The target is an XRE family transcriptional regulator from Lachnospiraceae, and the binder is a nanobody. Every structure and every verdict on binding below was computed, not measured in a lab. Residues are numbered sequentially along each chain.

Target sequence: MLYWYRKEGGEQDMASKELGGKLRELRDSKGFTQQQVADELGLKNKSTLGSWEIGKSEPDAFTFLKLCKLYGVDNILGVFGDETPTPKKTDMHLTDQEREIILRYRKSDTIDKQIVLRALGMDEKGDNEKMA
Starting nanobody: QVKLQESGGGLVQPGESLTLSCAVSVRLSSIVVMGWYRQAPGKQREMVASIFRSGSPNYLDSVKGRFTVSRDNTKNTVKLQMNSLKPEDTAIYYCNARQVTGDGAFDYWGQGTQVTVSS

Here is the predicted structure of the unmutated complex.
Amino acid sequence: MLYWYRKEGGEQDMASKELGGKLRELRDSKGFTQQQVADELGLKNKSTLGSWEIGKSEPDAFTFLKLCKLYGVDNILGVFGDETPTPKKTDMHLTDQEREIILRYRKSDTIDKQIVLRALGMDEKGDNEKMA
Amino acid sequence: QVKLQESGGGLVQPGESLTLSCAVSVRLSSIVVMGWYRQAPGKQREMVASIFRSGSPNYLDSVKGRFTVSRDNTKNTVKLQMNSLKPEDTAIYYCNARQVTGDGAFDYWGQGTQVTVSS
């Protein structure tokens, strides 16, 4: 049984696996192979990169920064930091009146929705409309 | 600043071939990875092929065996040979270059070239 497997730093071990998983997702999203990235980093073989991606080991800080540059990561803390709820991309600042209008529209029957959409100059396909 | 210019697009019938070229305004040795991307109407842009300055290529699974990416350092171009074209290959094809320096990484994009495979 490996001693480090039972180490009190279980949060660090989970962070290493989370880090590795994020690195693999980023590489896959760019369509890069482990061999391509290993060659660019000057690694002797891709197994080192593979070990990072499964959390068996971690890149040093400078190598990590090279990977972030290569993968186009501009928000390192947002990608690798503590989990936060993903902000909604449709998050608009609505007044209380605007919010109430939306709520009443959602509760309206099909005919009333069509009237509202026509009054706003929108298509009559309210049941299939894009809301965001 | 790196400038990219695609050429070689056009209208073809299924099963035919096209060769896309991307002319690069700087030496290719200064570019870490060149990529070919495509975007069909209503879809997100997807990577079709990449090639690192080491010469190591990679491909989208649906084009493996049909498409070949290559670098020509003497002509300062990157090419995408597209064989056995299918209607689903219809898209605007973009050349991309990623230059990584000590201070940052920079992505450069071409204007795109249309490839249409008639159905």
């Amino acid at each position: 049984m490996l001693y480090w497997y039972r180490k009190e730093g279980g949060e660090q071990d989970m962070a290493s696996k989370e880090l590795g998983g994020k690195l693999r997702e980023l590489r896959d999203s760019k369509g890069f192979t482990q061999q391509q990235v290993a060659d660019e980093l000057g690694l002797k073989n891709k197994s080192t990169l593979g070990s990072w991606e499964i959390g068996k080991s971690e890149p040093d800080a400078f190598t990590f920064l090279k990977l972030c540059k290569l993968y186009g990561v501009d928000n390192i803390l947002g990608v690798f930091g503590d989990e936060t709820p993903t902000p909604k991309k449709t998050d608009m600042h609505l007044t209380d009146q605007e919010r109430e209008i939306i709520l009443r529209y959602r509760k309206s029957d099909t005919i009333d929705k069509q009237i509202v959409l026509r009054a706003l100059g929108m298509d009559e396909k309210g049941d299939n409309e894009k809301m965001a | 600043q790196v400038k990219l210019q695609e050429s070689g697009g056009g209208l073809v019938q299924p099963g035919e071939s096209l060769t896309l070229s991307c002319a690069v305004s700087v030496r290719l040795s200064s570019i870490v990875v060149m990529g070919w991307y495509r975007q069909a109407p209503g879809k997100q842009r997807e990577m079709v092929a990449s090639i690192f300055r080491s010469g190591s290529p990679n491909y989208l699974d649906s084009v493996k065996g049909r498409f070949t990416v290559s670098r020509d350092n003497t002509k300062n171009t990157v090419k995408l040979q597209m064989n056995s074209l299918k209607p689903e290959d219809t898209a605007i094809y973009y050349c991309n270059a990623r230059q990584v320096t000590g201070d940052g990484a920079f992505d450069y994009w071409g204007q795109g070239t249309q490839v249409t495979v008639s159905s």

The first variant carried Ser54→Thr, in CDR2. In the baseline, the binder's Ser54 only grazed the target's Asp39. After the change, the predicted affinity for the target was about the same, so the baseline stayed as it was. The model gave no dependable view of Thr54's contacts. Threonine keeps serine's hydroxyl and adds one methyl group, a small difference at a position that had little contact to lose.

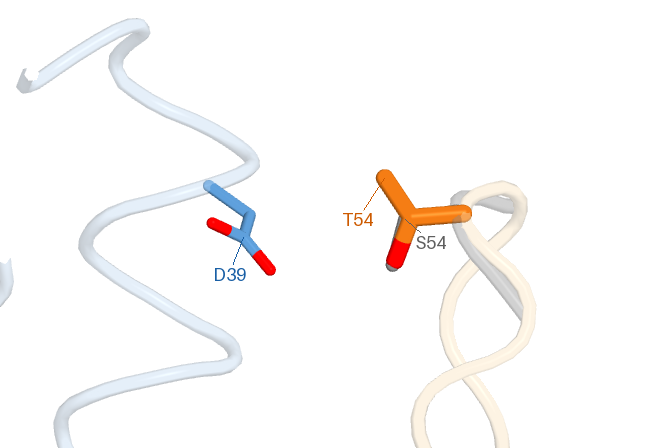
Ser54→Thr near the target's Asp39, with the old side chain in gray, the new one in orange and the target in blue. In every panel, a dashed line is a polar contact in that particular model; a bond that most other predictions lack is treated as absent in the text.

Next came Asp103→Gly, in CDR3. The binder's Asp103 sat at the margin, in slight contact with the target's Lys69. The modeled complex suggested that this change, versus the baseline, left binding about where it was, and it was not carried forward. The pose moved somewhat, and Gly103 made no lasting contact with the target. An acid beside a lysine sounds valuable, but this one was probably too loosely engaged to contribute much.

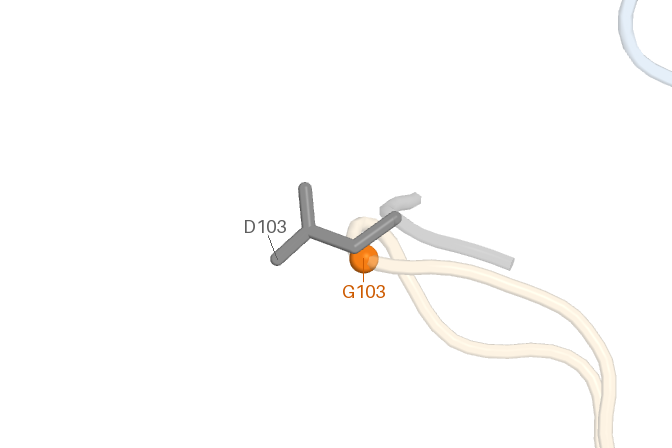
Asp103→Gly, with no target residue close enough to be drawn.

The third variant tested Arg53→Lys, in CDR2. The binder's Arg53 formed a salt bridge with the target's Glu40. The predicted affinity came out lower, and the baseline kept its arginine. No trustworthy set of contacts emerged for Lys53. Lysine is also positively charged, so charge alone probably doesn't account for arginine's value here. Arginine's larger charged group, which can form more hydrogen bonds, may matter too.

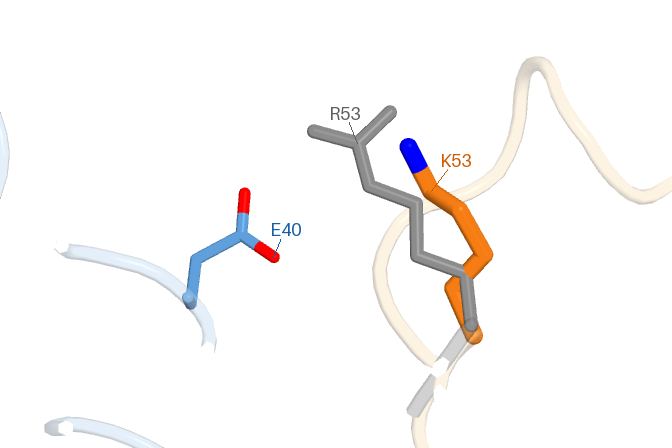
Arg53→Lys beside the target's Glu40.

Ala105→Glu moved to the far end of CDR3, where the binder's small Ala105 rested against the target's Lys69. Judged against the baseline, this variant's predicted hold on the target was looser, so alanine remained. The contacts of Glu105 could not be modeled with confidence, and they don't explain the result. On paper, a glutamate could have paired with the lysine. One possibility is that the longer, charged side chain was poorly accommodated where a tiny one had fitted.

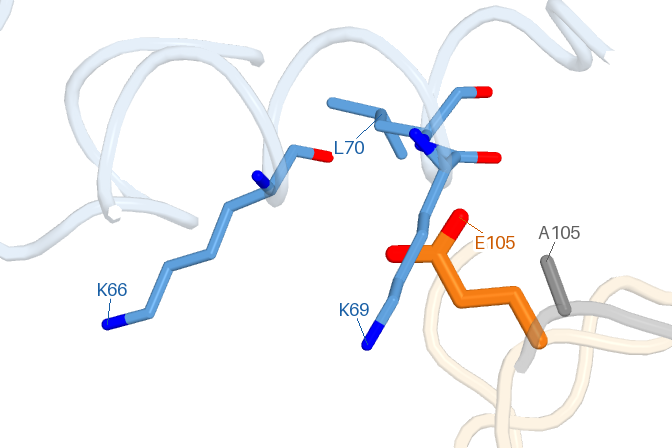
Ala105→Glu near the target's Lys66, Lys69 and Leu70.

Another glutamate was tried at Thr101→Glu, also in CDR3. The binder's Thr101 had just a marginal contact with the target's Lys69. With the change in place, the binder was predicted to bind the target about equally well, and the baseline was unchanged. Glu101 found no stable partner, while the pose shifted around it. In CDR2, Ser56, Asn58 and the backbone of Pro57 gained hydrogen bonds to the target's Gln36, but Ser50 lost its own bond to Gln36 and Asn58 no longer packed against Thr33. Those gains and losses may roughly have cancelled.

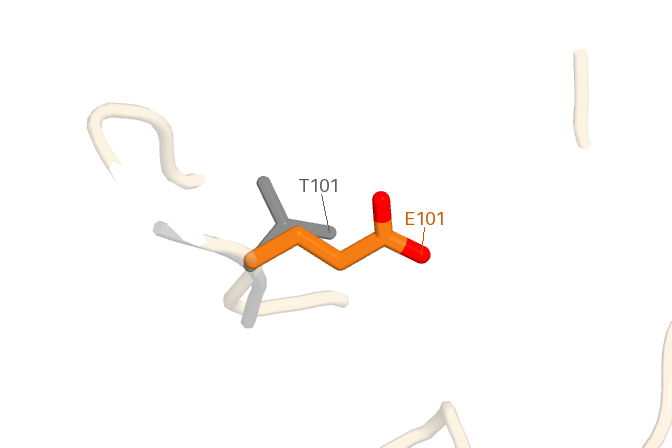
Thr101→Glu, with no target residue close enough to be drawn.

Arg98→Thr addressed an awkward spot in CDR3. The binder's Arg98 packed against the target's Leu70 but also sat close to Lys30, which carries the same positive charge. After the change, the predicted affinity for the target was lower, and Arg98 stayed. The new contacts could not be resolved. Threonine removes the charge clash, but it is also much smaller, so lost packing is a likely cost.

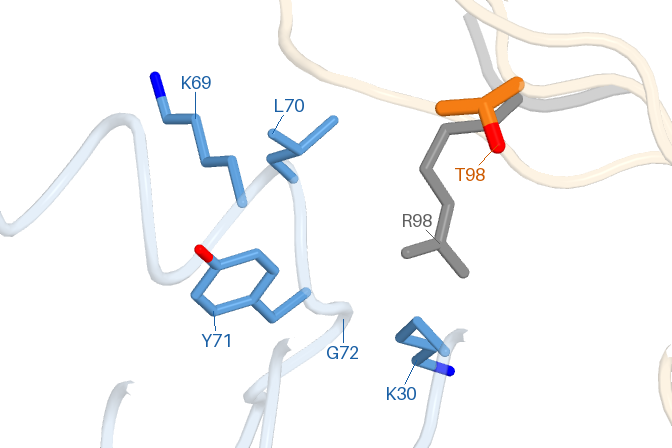
Arg98→Thr near the target's Lys30, Lys69, Leu70, Tyr71 and Gly72.

The same position was then given a bulkier, greasy side chain: Arg98→Leu, again replacing the arginine that packed on Leu70 and crowded Lys30. The modeled complex suggested that this change, versus the baseline, made little difference to binding, so it was not kept. Leu98's contacts were too uncertain to read. Leucine also removes the charge, but it offers more nonpolar surface than threonine, which may be why it held its ground.

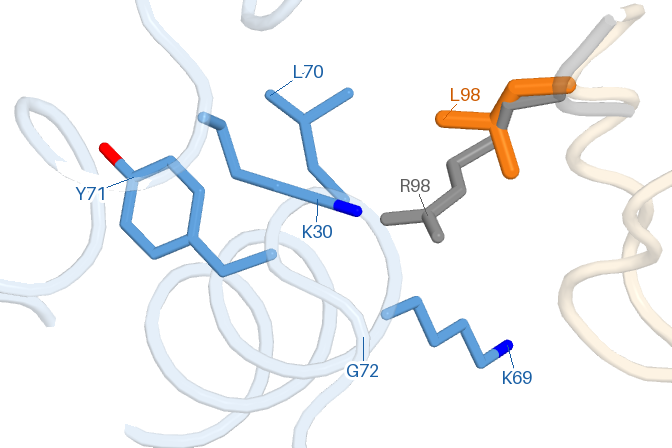
Arg98→Leu near the target's Lys30, Lys69, Leu70, Tyr71 and Gly72.

Val100→Thr made a nonpolar CDR3 residue polar with little change in size. The binder's Val100 packed against the target's Lys69. The variant was predicted to be level with the baseline on affinity, and valine was retained. Although the pose shifted, Thr100 still packed on Lys69, and the neighboring Thr101 gained a hydrogen bond to that lysine through its backbone. The similar size of the two side chains probably helped preserve the contact.

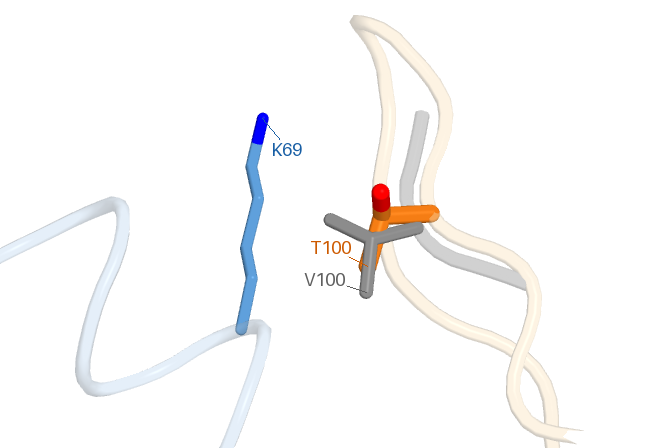
Val100→Thr beside the target's Lys69.

Arg53→His returned to the CDR2 arginine that formed a salt bridge with the target's Glu40. Judged against the baseline, this variant's predicted hold was looser, and the arginine stayed again. No clear contacts could be assigned to His53. Histidine is shorter than arginine and is mostly uncharged at neutral pH, so it would probably make a weaker partner for Glu40.

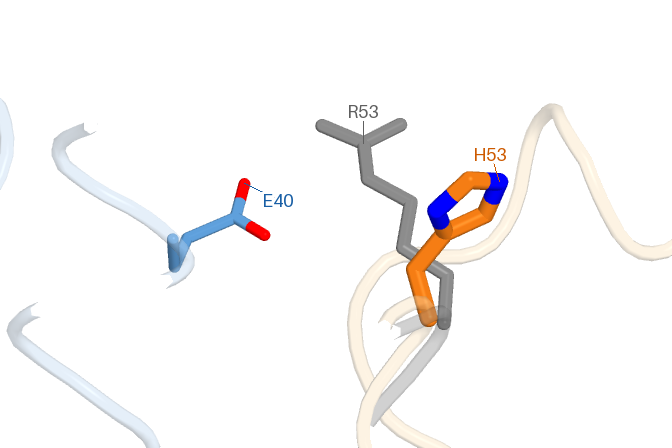
Arg53→His beside the target's Glu40.

Val32→Leu was a conservative change in CDR1, swapping one nonpolar side chain for a slightly larger one. The binder's Val32 packed against the target's Glu40. With leucine in place, the binder was predicted to bind the target less well, so valine was kept. The model offered no firm contacts for Leu32. Since the chemistry barely changes, the extra bulk is the likeliest suspect.

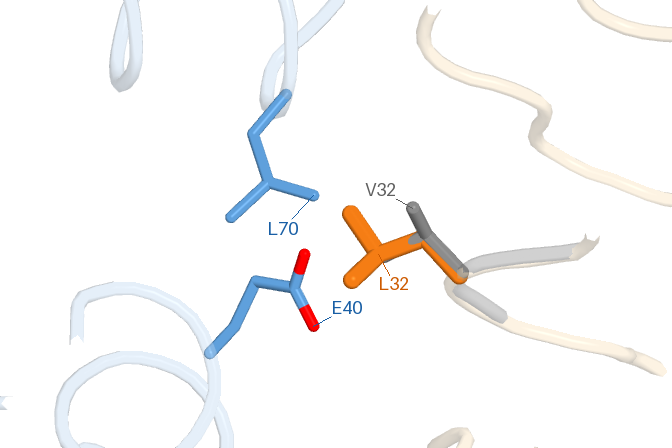
Val32→Leu near the target's Glu40 and Leu70.

Asn58→Leu replaced a polar CDR2 residue with a nonpolar one. The binder's Asn58 hydrogen-bonded to the backbone of the target's Gly31 and packed on Thr33. After the change, the predicted affinity for the target was lower, and the asparagine stayed. The variant's contacts were unclear, but leucine's side chain cannot form hydrogen bonds, so the link to Gly31 was probably lost.

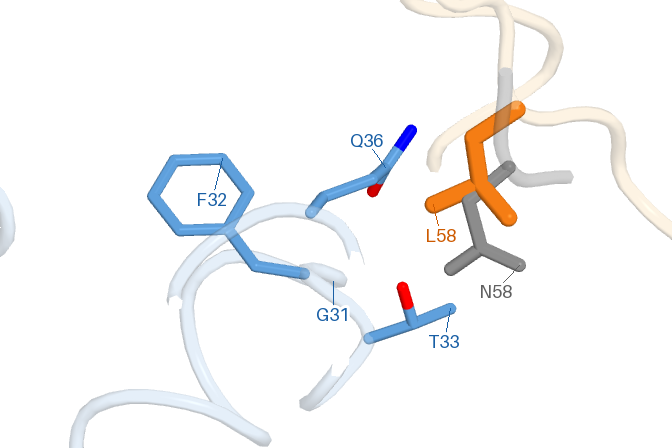
Asn58→Leu near the target's Gly31, Phe32, Thr33 and Gln36.

Ser56→Asp put a negative charge into CDR2. The binder's Ser56 hydrogen-bonded to the target's Gln36 through its backbone, not its side chain. The modeled complex suggested that this change, versus the baseline, loosened binding, so serine was kept. How Asp56 sat against the target remained unsettled. A likely problem is repulsion, because this side of the target also presents the acidic Asp39 and Glu40.

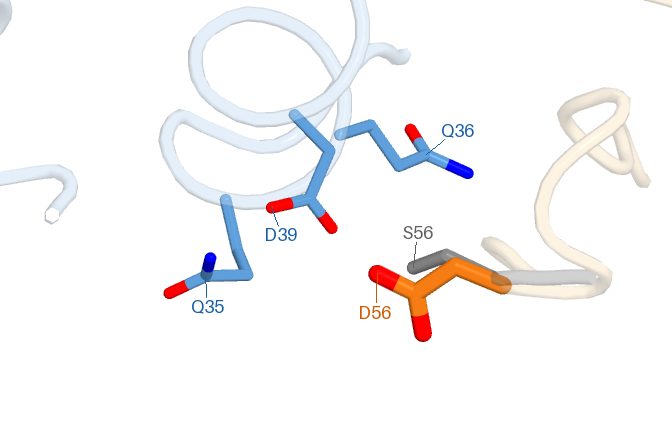
Ser56→Asp near the target's Gln35, Gln36 and Asp39.

Phe52→Leu trimmed an aromatic side chain in CDR2. The binder's Phe52 packed against four target residues: Phe32, Gln36, Glu40 and Leu70. The predicted affinity was lower with leucine, and the baseline kept its phenylalanine. Leu52's contacts could not be pinned down. Leucine is nonpolar too, but it is smaller and has no ring, so it probably covered less of this surface.

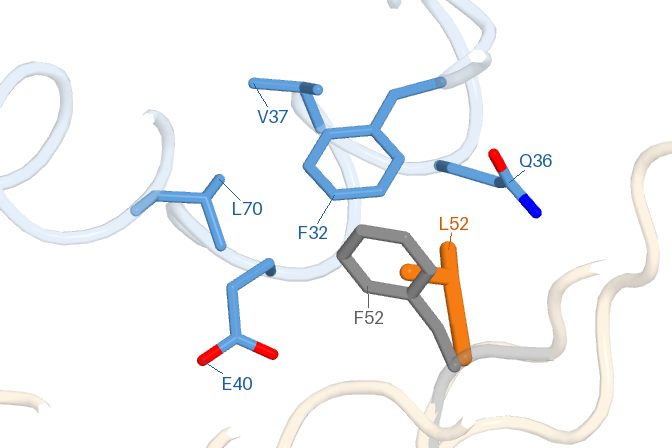
Phe52→Leu near the target's Phe32, Gln36, Val37, Glu40 and Leu70.

Ser50→Asn lengthened a polar side chain in CDR2. The binder's Ser50 hydrogen-bonded to the target's Gln36. Judged against the baseline, this variant's predicted hold on the target was much firmer, and Asn50 became part of the new baseline. With a shift in pose, Asn50 kept the bond to Gln36 and added one to the backbone of Gly31. The longer amide side chain probably allowed it to serve both partners.

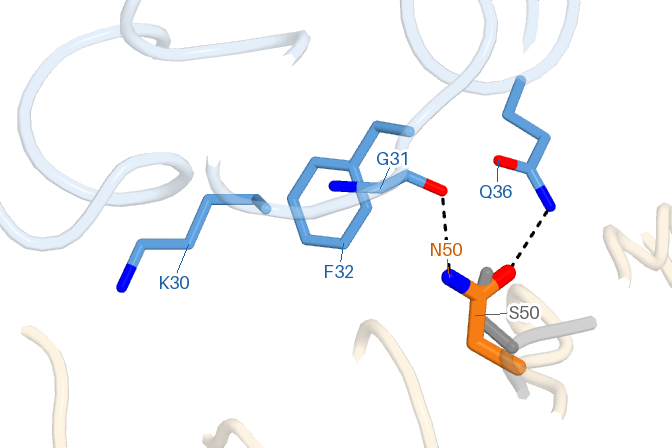
Ser50→Asn near the target's Lys30, Gly31, Phe32 and Gln36.

Gly102→Pro, in CDR3, was built on the Asn50 baseline. There, the binder's Gly102 made only slight contact with the target's Lys69. With proline in place, the binder was predicted to bind the target about the same, so glycine stayed. The pose shifted, and Pro102 made a hydrogen bond to Lys69 through its backbone. That extra bond evidently brought no clear predicted gain, and the contacts don't show why.

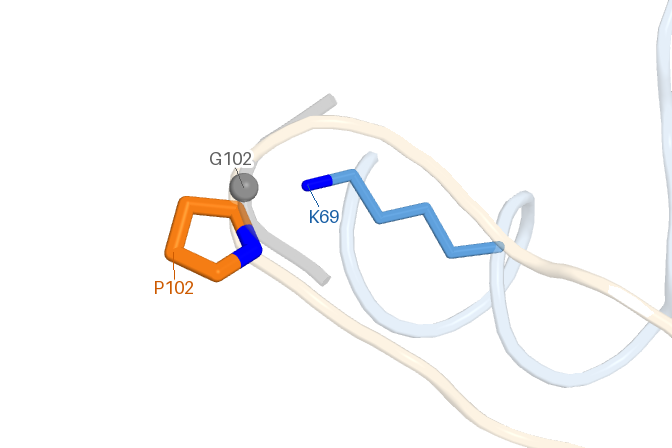
Gly102→Pro beside the target's Lys69.

Arg98→Tyr was also built on the Asn50 baseline. There, the binder's Arg98 packed on the target's Leu70 and hydrogen-bonded to the backbone of Lys69 and Leu70, while still sitting close to the like-charged Lys30. After the change, the predicted affinity for the target was higher, and Tyr98 joined Asn50 in the baseline. Tyr98 packed on Lys30, Phe32 and Leu70 and hydrogen-bonded to the backbone of Leu70 and Gly72. In the shifted pose, Met47 lost its packing on Gly31 and Ala105 its packing on Lys69. Tyrosine probably suited the site by combining a broad aromatic ring with a polar hydroxyl, without arginine's charge.

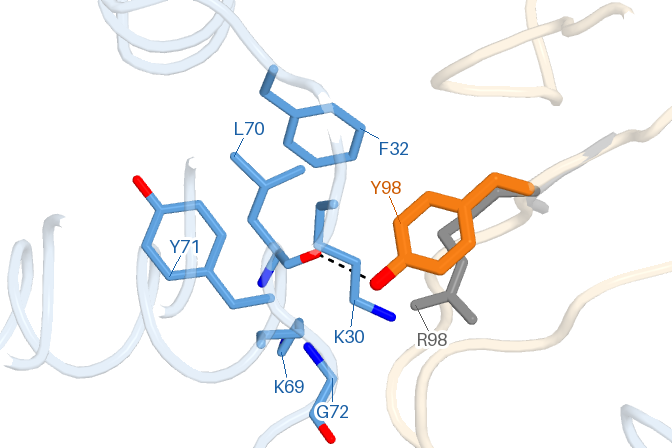
Arg98→Tyr near the target's Lys30, Phe32, Lys69, Leu70, Tyr71 and Gly72.

The best design overall therefore carried two changes, Ser50→Asn and Arg98→Tyr, and was predicted to bind far better than the starting nanobody.

Final nanobody: QVKLQESGGGLVQPGESLTLSCAVSVRLSSIVVMGWYRQAPGKQREMVANIFRSGSPNYLDSVKGRFTVSRDNTKNTVKLQMNSLKPEDTAIYYCNAYQVTGDGAFDYWGQGTQVTVSS

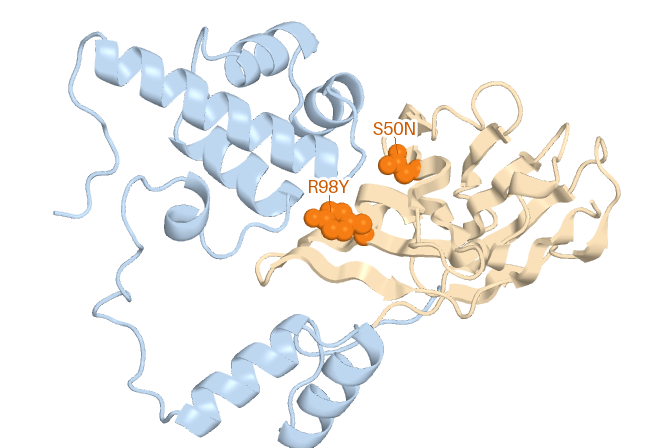
The whole final complex, with the target in pale blue, the binder in pale orange and the side chains that differ from the start as orange spheres.

For this target, the predictions favor a binder whose CDR2 does much of the work. Position 50 wants a polar side chain long enough to reach both Gln36 and the backbone of Gly31, as asparagine did. Position 52 favors a large aromatic over leucine. Position 53 favors arginine opposite Glu40, with neither lysine nor histidine an adequate substitute. Asparagine suits position 58, where leucine did not, and position 56 is a poor place for an aspartate.

In CDR1, valine at position 32 was preferred to the bulkier leucine. In CDR3, position 98 rewards an uncharged side chain that is broad and can also hydrogen-bond: tyrosine was favored, leucine merely matched arginine, and threonine fell short. Near Lys69, adding acid is not a dependable strategy, since glutamate brought no predicted gain at 101 and a loss at 105. Positions 54, 100, 102 and 103 tolerated the single change tried at each, so they look like less promising places to seek affinity, though one substitution apiece is thin evidence.